Side-chain replacements in a minibinder against a DUF4329 domain-containing protein

The target was a DUF4329 domain-containing protein from Rhodobacterales.

Target sequence: MPMTRFLWVLLLFPANLWAQDLAEMELARETLRALQAPSFAKRREYCGFIGYDARGVLIATDPSPGTQATCYSEIPENFAPVASYHTHGAFDVGYINEVPSDTDYRSDAALYLNGFVSTPGGRLWYVDTRNREVRQICGVACLPVAPGFYKGLNGEIQDVYSVEELMRLMED

Starting binder sequence: SMRKIGKKQLEIIEKIAKDPDPDDEPVNNPFLKAARKYLEESGGSILDFLREHGYPVNDEDDEEDEEELERLREQ

Co-folded model of the target and the binder:
């Protein structure tokens, strides 16, 4: 009898947490996938938020257009954000394209949010402010790839960076 | 947001331009072809190439070092 009740509790609890995380991740992934081509064509970042509207429906906000290297979006009224999202624009050798910046981490942390970042190489990143790291959800060419992308130009890209590792990467 | 590249990234780009790995990207990458030609023909640095071609690079990257490299090339 105790083993049966134990198995029941384990199955229910983990599945609920993972289902919510998966829905948020899948919405962010599709949002960023759709934004890759316009981001490449206009050579700019697009940004917004993932969260719950006034009816409690999980949505992505409409994208705000940024610059080549930065983006700002306001959180709408009557909206409960859980994460930010943004693209890193077109591939440009003069920027560190393929990794979320230390500013991306700090901006999300200041808002008590997590984040999702897509890159010119088609990587999808999660900015995890609770665990103080960024990690690839999927790698090169998972999302559409920018014209002119060359995998090695940003050097070796890790699957995970702690905040400390990220700051060392961006310091150089 | 994105940070501009620093000295380590400049060294990586220069290395790849001079000796690209045939297994990574097509050898016909327009940026790498232009960079390689510049480095071979001018004796300049990858930083010089990026500046001359309008890439966003750190303007505070030591101007004294660039002046010294220019003097050496004039020999």
């Amino acid at each position: 009898m105790p083993m049966t009740r134990f198995l029941w509790v384990l199955l229910l609890f983990p599945a609920n947490l993972w289902a919510q995380d998966l829905a948020e991740m899948e919405l962010a992934r599709e949002t960023l996938r759709a934004l890759q081509a316009p981001s490449f064509a206009k050579r700019r970042e697009y940004c917004g938020f993932i969260g719950y509207d006034a009816r409690g429906v999980l949505i992505a906000t409409d994208p705000s257009p940024g610059t080549q290297a930065t983006c700002y979006s306001e959180i709408p009224e009557n909206f409960a954000p859980v994460a930010s999202y943004h693209t890193h624009g077109a591939f440009d050798v003069g920027y560190i394209n393929e990794v979320p910046s230390d500013t991306d981490y700090r901006s999300d942390a200041a808002l008590y949010l997590n984040g999702f970042v897509s890159t010119p190489g088609g990587r999808l990143w999660y900015v995890d402010t609770r665990n103080r790291e960024v990690r690839q959800i999927c790698g090169v060419a998972c999302l559409p790839v920018a014209p002119g992308f060359y995998k090695g130009l940003n050097g070796e890209i890790q699957d995970v960076y702690s905040v400390e590792e990220l700051m060392r990467l961006m310091e150089d | 947001s994105m940070r501009k590249i620093g000295k380590k990234q400049l060294e990586i780009i220069e290395k790849i331009a001079k000796d690209p790995d045939p297994d990574d990207e097509p050898v016909n990458n327009p940026f790498l072809k232009a960079a390689r030609k510049y480095l071979e023909e001018s004796g300049g640095s990858i930083l010089d190439f990026l500046r001359e071609h309008g890439y966003p690079v750190n303007d505070e990257d030591d101007e004294e070092d660039e002046e010294e490299l220019e003097r050496l090339r004039e020999q």

All structures and binding outcomes described here were computed, and none came from measurement.

1. The replacement p.Ala34Ser left predicted binding essentially unchanged. Position 34, in the binder's third helix, made no lasting contact with the target as either residue, so the added hydroxyl had no evident partner there. The starting design remained the template, meaning the best design so far, on which each variant was built and against which it was judged.

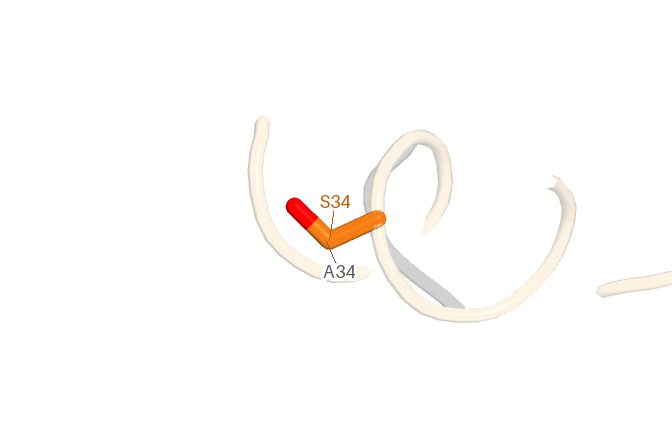
The site of p.Ala34Ser, with the old side chain gray and the new one orange; target residues, blue in the close-ups, are too distant to appear. The close-ups each come from a single predicted structure, whose polar contacts are dashed; the text follows the consensus of the predictions, so the two can differ.

2. With p.Ile5Ser, predicted binding was weaker. Ile5, in the binder's N-terminal loop, had rested against target Gly94 and Tyr95 while sharing a backbone hydrogen bond with Gly94. Serine kept the Gly94 contacts and added hydrogen bonds to the backbone of Val93 and Tyr95, but no longer packed against Tyr95. The polar bonds apparently did not repay the lost nonpolar surface, and the variant was dropped.

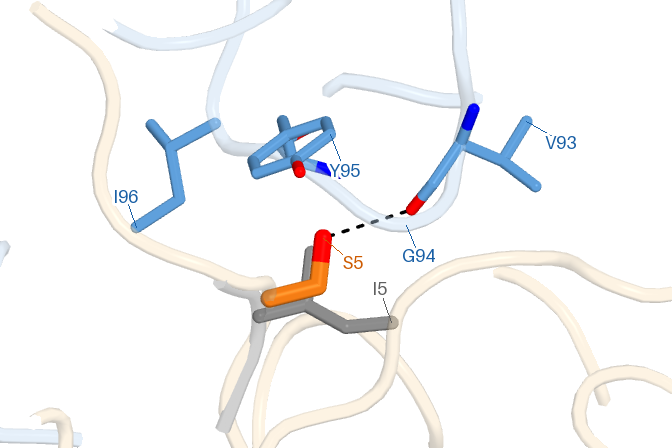
The replacement p.Ile5Ser beside target Val93, Gly94, Tyr95 and Ile96.

3. The variant p.Met2Arg/p.Asn29His/p.Leu50Tyr was predicted to boost binding greatly. In the N-terminal loop, Arg2 retained methionine's backbone bond to target Ala69 and its packing against His88 and Tyr95. It added hydrogen bonds to Asn97 and the backbone of Gln68, His88 and Ala90, as suits a long side chain tipped with donors. Loop residue Asn29 and fourth-helix Leu50 had only grazed the target. His29 now bonded to the backbone of target Gly148 and lay against Tyr150, while Tyr50 both touched target Val93 and bonded to its backbone. No replacement could be credited alone, and all three entered the template.

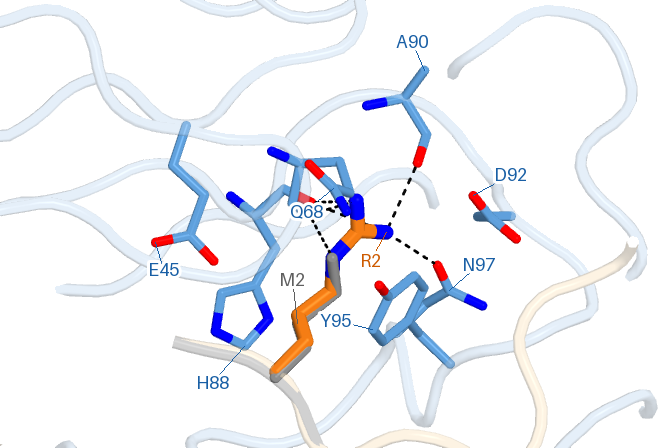
The replacement p.Met2Arg among target Gln68, His88, Ala90, Tyr95 and Asn97.

4. Predicted binding was much weaker for p.Arg2Asn/p.Lys4Glu. The shorter Asn2 still bonded to the backbone of target Gln68 and His88 but lost the bonds to Ala90 and Asn97, and it took over binder Ser1's backbone bond to target Glu45. Glu4 leaned on target Tyr95 as lysine had. Lost reach or lost positive charge near the acidic site could have been responsible. Neither replacement was kept.

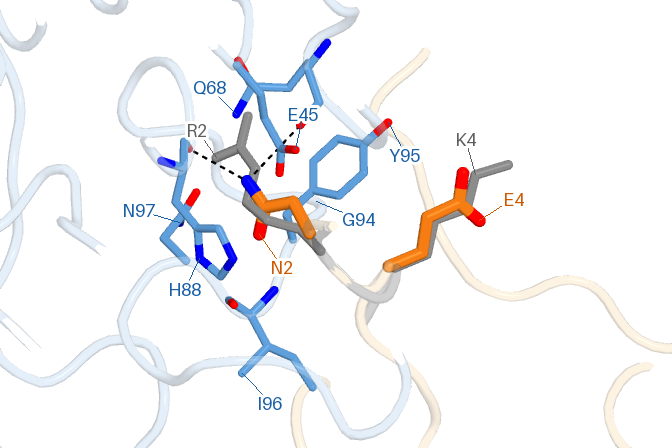
The replacements p.Arg2Asn/p.Lys4Glu near target Glu45, Gln68, His88, Tyr95 and Asn97.

5. The pair p.Ile5Gln/p.Tyr50Glu was predicted to diminish binding sharply. Gln5 preserved the contacts with target Gly94 and Tyr95 and added a bond to the Tyr95 backbone. Glu50 gave up tyrosine's hydrogen bond to target Val93 and formed a salt bridge with Arg43, but also brought its negative charge close to Asp92. That repulsion may have contributed, although the binder also shifted on the target, obscuring the cause. The template was retained.

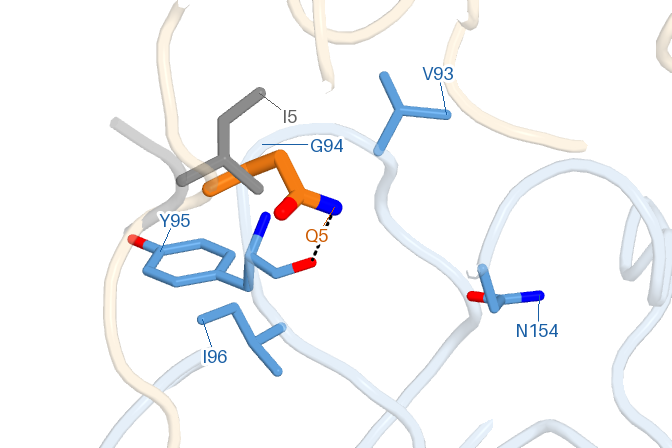
The replacement p.Ile5Gln with target Val93, Gly94, Tyr95 and Ile96.

6. For p.Lys4Gly/p.Tyr55Pro/p.Glu70Gln, predicted binding was far weaker. Without a side chain, position 4 merely brushed target Tyr95. Loop residue Pro55 touched target Asp92 instead of Val93, and binder Tyr50 lost its hold on Val93 too. Position 70, in the fifth helix, stayed clear of the target. Uncovering Val93 and Tyr95 was a plausible cause, and the variant was discarded.

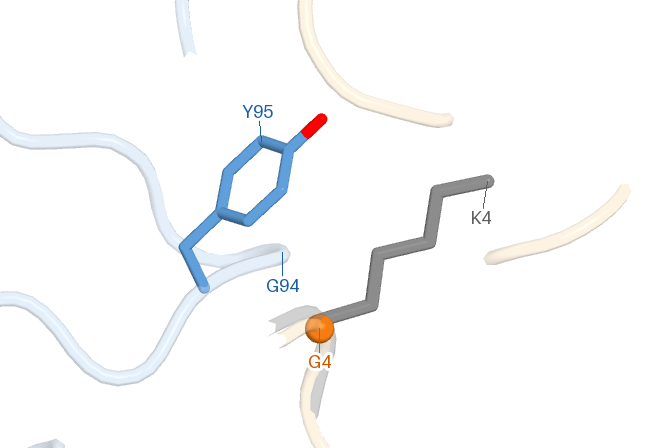
The replacement p.Lys4Gly next to target Gly94 and Tyr95.

7. The single replacement p.Gln9Asn made predicted binding stronger. In the binder's first helix, Gln9 had lain against target Ile96. Asparagine, one methylene shorter, instead hydrogen-bonded to target Asn154 and the backbone of Leu153, while its own backbone bonded to Asp172. Binder Ile5 picked up the Ile96 contact. The shorter amide seemed better placed for these polar partners, and it joined the template.

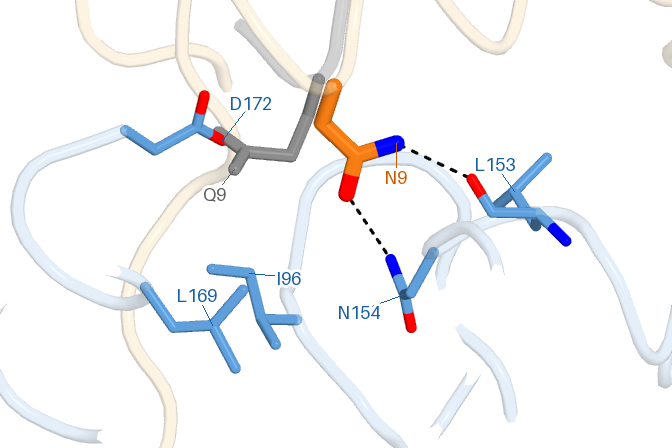
The replacement p.Gln9Asn amid target Ile96, Leu153, Asn154 and Asp172.

8. Predicted binding was about the same with p.Ile5Val/p.Pro26Val. Val5 kept the backbone bond to target Gly94 and the packing against Gly94 and Tyr95, but fell short of Ile96. In the second helix, Val26 met target Tyr150 as proline had. Both positions stayed nonpolar, which may explain the tolerance. The template did not change.

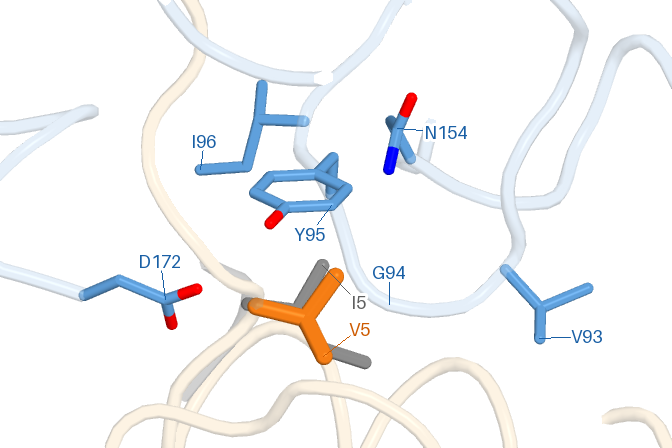
The replacement p.Ile5Val near target Gly94, Tyr95 and Ile96.

9. The charge reversal p.Glu66Arg had no appreciable effect on predicted binding. Neither side chain at this fifth-helix position engaged the target steadily, so no interface salt bridge was made or broken. It was not adopted.

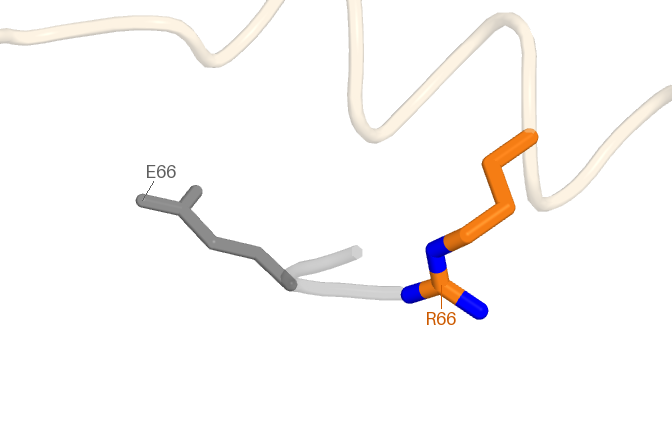
The site of p.Glu66Arg, with the old binder overlaid on the new pose and no target residue near enough to draw.

10. The variant p.Ser1His/p.Phe31Met/p.Tyr50Lys was predicted to diminish binding severely. In the template, Ser1 had bonded through its backbone to target Glu45, His86, His88, Ser101 and Asp104, and through its hydroxyl to Ser101. Third-helix Phe31 had covered target Val93 and Leu153, and Tyr50 had held Val93. The variant could not be placed reliably on the target, so its contacts were unknown. Crowding by histidine and the loss of aromatic packing were both possible causes. It was set aside.

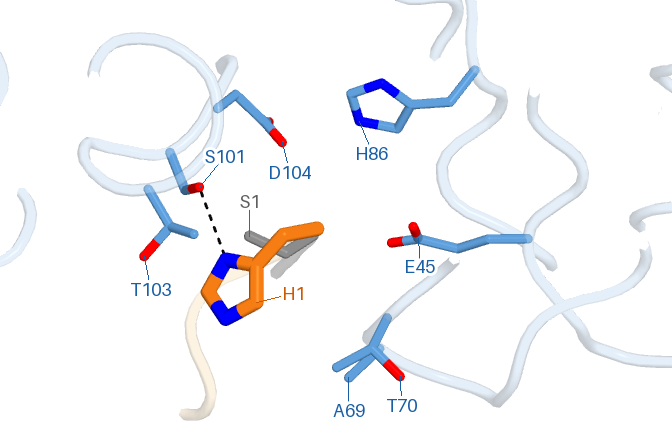
The replacement p.Ser1His with target Glu45, His86, Ser101 and Asp104.

11. On its own, p.Pro26Val left predicted binding level with the template's. Valine again took proline's place against target Tyr150, while binder Phe31 lost contact with target Leu153. Either small nonpolar residue seemed adequate beside the aromatic ring, and the template stood.

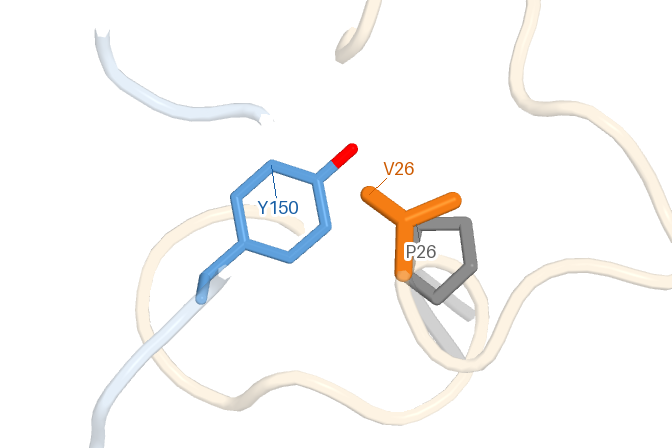
The replacement p.Pro26Val beside target Tyr150.

12. Predicted binding was weaker with p.Arg3Lys/p.Ile13Leu. In the N-terminal loop, Lys3 reproduced arginine's salt bridge to target Asp102, hydrogen bond to Thr103 and packing against Met170, and it likewise lay near the positive Arg106. First-helix Leu13 touched target Leu153 as isoleucine had. These contacts did not explain the decline, but binder Gly6 and Lys8 lost their backbone bonds to target Asp172, suggesting an indirect cost. The pair was not kept.

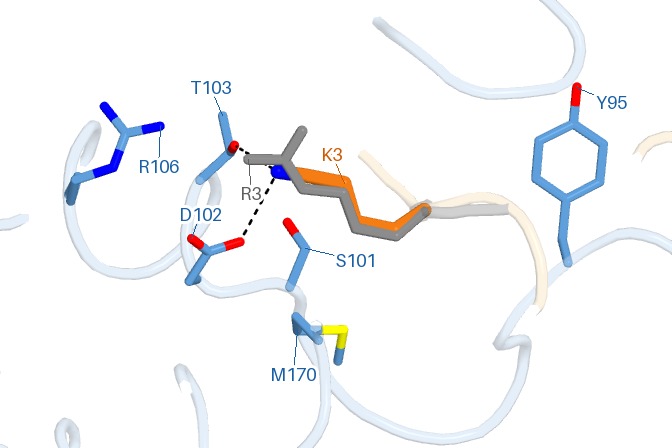
The replacement p.Arg3Lys among target Asp102, Thr103, Arg106 and Met170.

13. With p.Gly6Arg/p.Lys8Asp/p.Phe31Trp, predicted binding was much weaker. Gly6 and Lys8, where the loop enters the first helix, had both bonded through their backbones to target Asp172. Arg6 instead lay against Asp172 and bonded to the backbone of Leu169, while Asp8 scarcely reached Asp172, whose charge it shared. Trp31 kept target Val93 but lost Leu153, and binder Asn9 lost its bonds to Leu153 and Asn154. Disruption of this polar network probably mattered, though no single replacement could be blamed. None was carried forward.

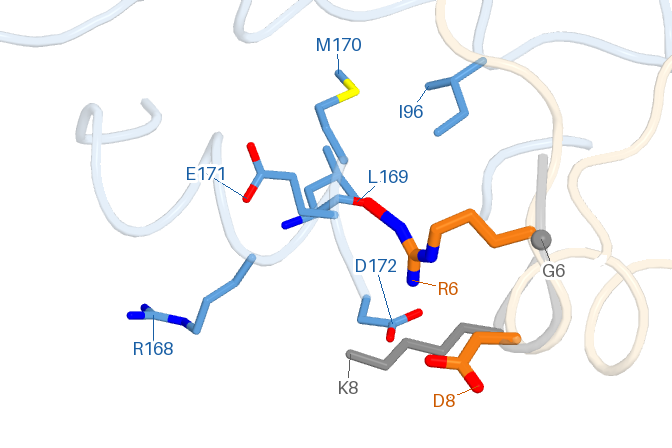
The replacements p.Gly6Arg/p.Lys8Asp near target Leu169 and Asp172.

14. Predicted binding hardly moved with p.Glu74Arg. Like position 66, this site near the end of the fifth helix had no persistent target partner with either charge. The template stayed as it was.

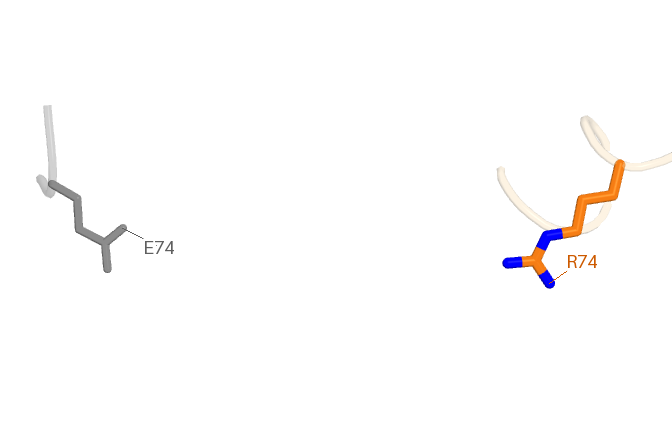
The site of p.Glu74Arg, with the old binder superposed on the new pose and no target residue within drawing range.

15. The variant p.Ile5Val/p.Pro26Val/p.Glu63Ser roughly matched the template in predicted binding. The valines behaved as in variant 8, with Val5 missing target Ile96 and Val26 touching Tyr150. Position 63, in the fifth helix, remained off the interface, so removing its charge apparently mattered little. The variant was not adopted.

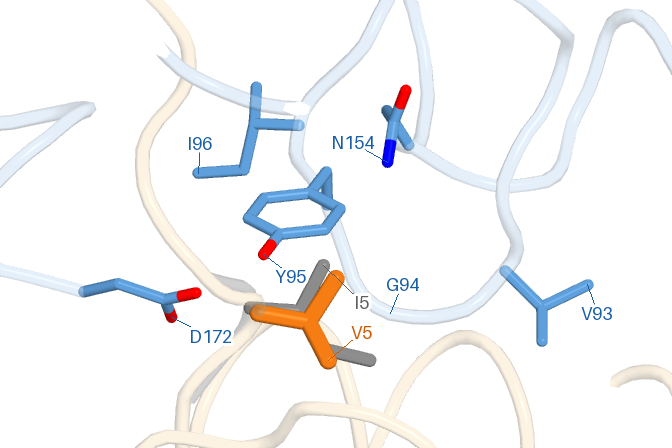
The replacement p.Ile5Val alongside target Gly94, Tyr95 and Ile96.

16. The combination p.Asp21Asn/p.Pro26Val was predicted to boost binding. Loop position 21 made no steady target contact before or after losing its charge. Val26 lay against target Tyr150, now joined by binder Glu25. Since p.Pro26Val alone had been neutral on the same template, the gain seemed to require Asn21, alone or with valine, perhaps through a change in how the second helix sat. Both replacements entered the template.

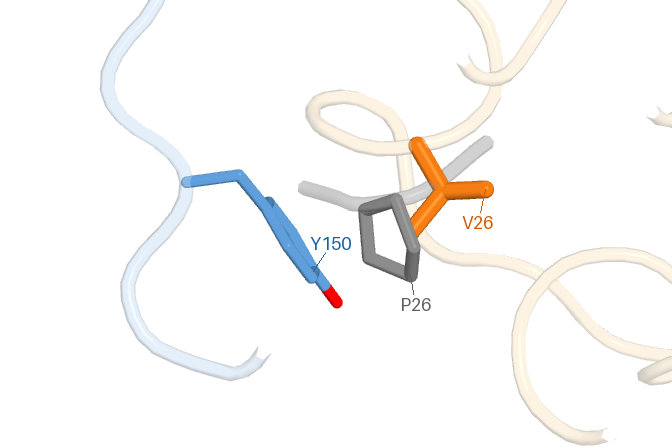
The replacement p.Pro26Val against target Tyr150.

17. Predicted binding was far weaker for p.Ser1Asp/p.Phe31Ile/p.Tyr50Gly. Asp1 kept serine's backbone bonds and gained one to the backbone of target Cys71, but lost the side-chain bond to Ser101 and placed a carboxylate near the acidic Glu45 and Asp104. Ile31 reached target Val93 but not Leu153, and Gly50 lost contact with the target. Charge repulsion and reduced packing could both have contributed. The variant was dropped.

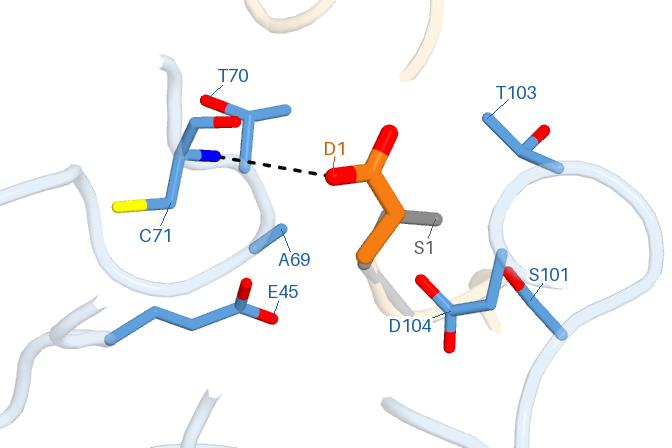
The replacement p.Ser1Asp near target Glu45, Cys71, Ser101 and Asp104.

18. The pair p.Ile5Val/p.Glu66Arg was predicted to diminish binding. Val5 again lost target Ile96, and Arg66 again found no steady partner. Both replacements had appeared in neutral variants of the previous template, with the same contacts at these positions, so the contacts did not account for the difference. Neither was kept.

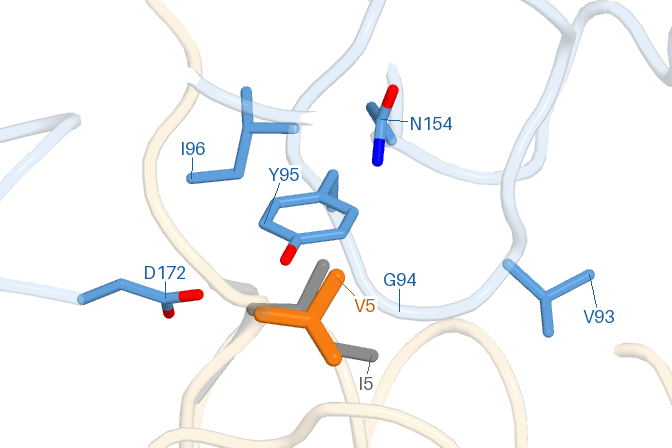
The replacement p.Ile5Val shown with target Gly94, Tyr95 and Ile96.

The best design overall was variant 16, which carried p.Met2Arg/p.Gln9Asn/p.Asp21Asn/p.Pro26Val/p.Asn29His/p.Leu50Tyr. Its interface was modelled with confidence, and its predicted binding was much stronger than that of the starting design.

Final binder sequence: SRRKIGKKNLEIIEKIAKDPNPDDEVVNHPFLKAARKYLEESGGSILDFYREHGYPVNDEDDEEDEEELERLREQ

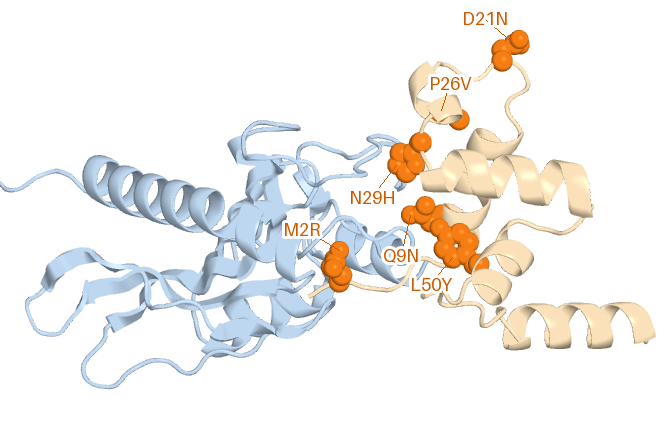
The whole final complex, with the target pale blue, the binder pale orange and the side chains that differ from the start as orange spheres.

Against this target, the predictions favored an N-terminal loop rich in hydrogen bonds. It began with a small, uncharged Ser1 among target Glu45, His86, His88, Ser101 and Asp104, followed by a long donor, Arg2, reaching target Asn97 and nearby backbone groups. Arg3 paired with target Asp102, while Lys4 and a branched nonpolar residue at position 5, preferably isoleucine, covered target Tyr95. Binder Gly6 and Lys8 offered their backbones to target Asp172, and the short amide of Asn9 linked target Leu153 and Asn154.

Beyond this stretch, the predictions favored aromatic residues at binder positions 31, 50 and 55 around target Val93, and His29 with a small nonpolar residue at 26 against target Tyr150. Asn21 was preferred alongside Val26 despite making no steady contact. Changes at positions 34, 63, 66 and 74 offered no gain. The clearest single replacement to avoid was serine at position 5. On the less certain evidence of combined replacements, the predictions also disfavored a bulky or acidic residue at position 1, a short one at 2, acids at 4, 8 or 50, and the removal of side chains covering target Val93 and Tyr95.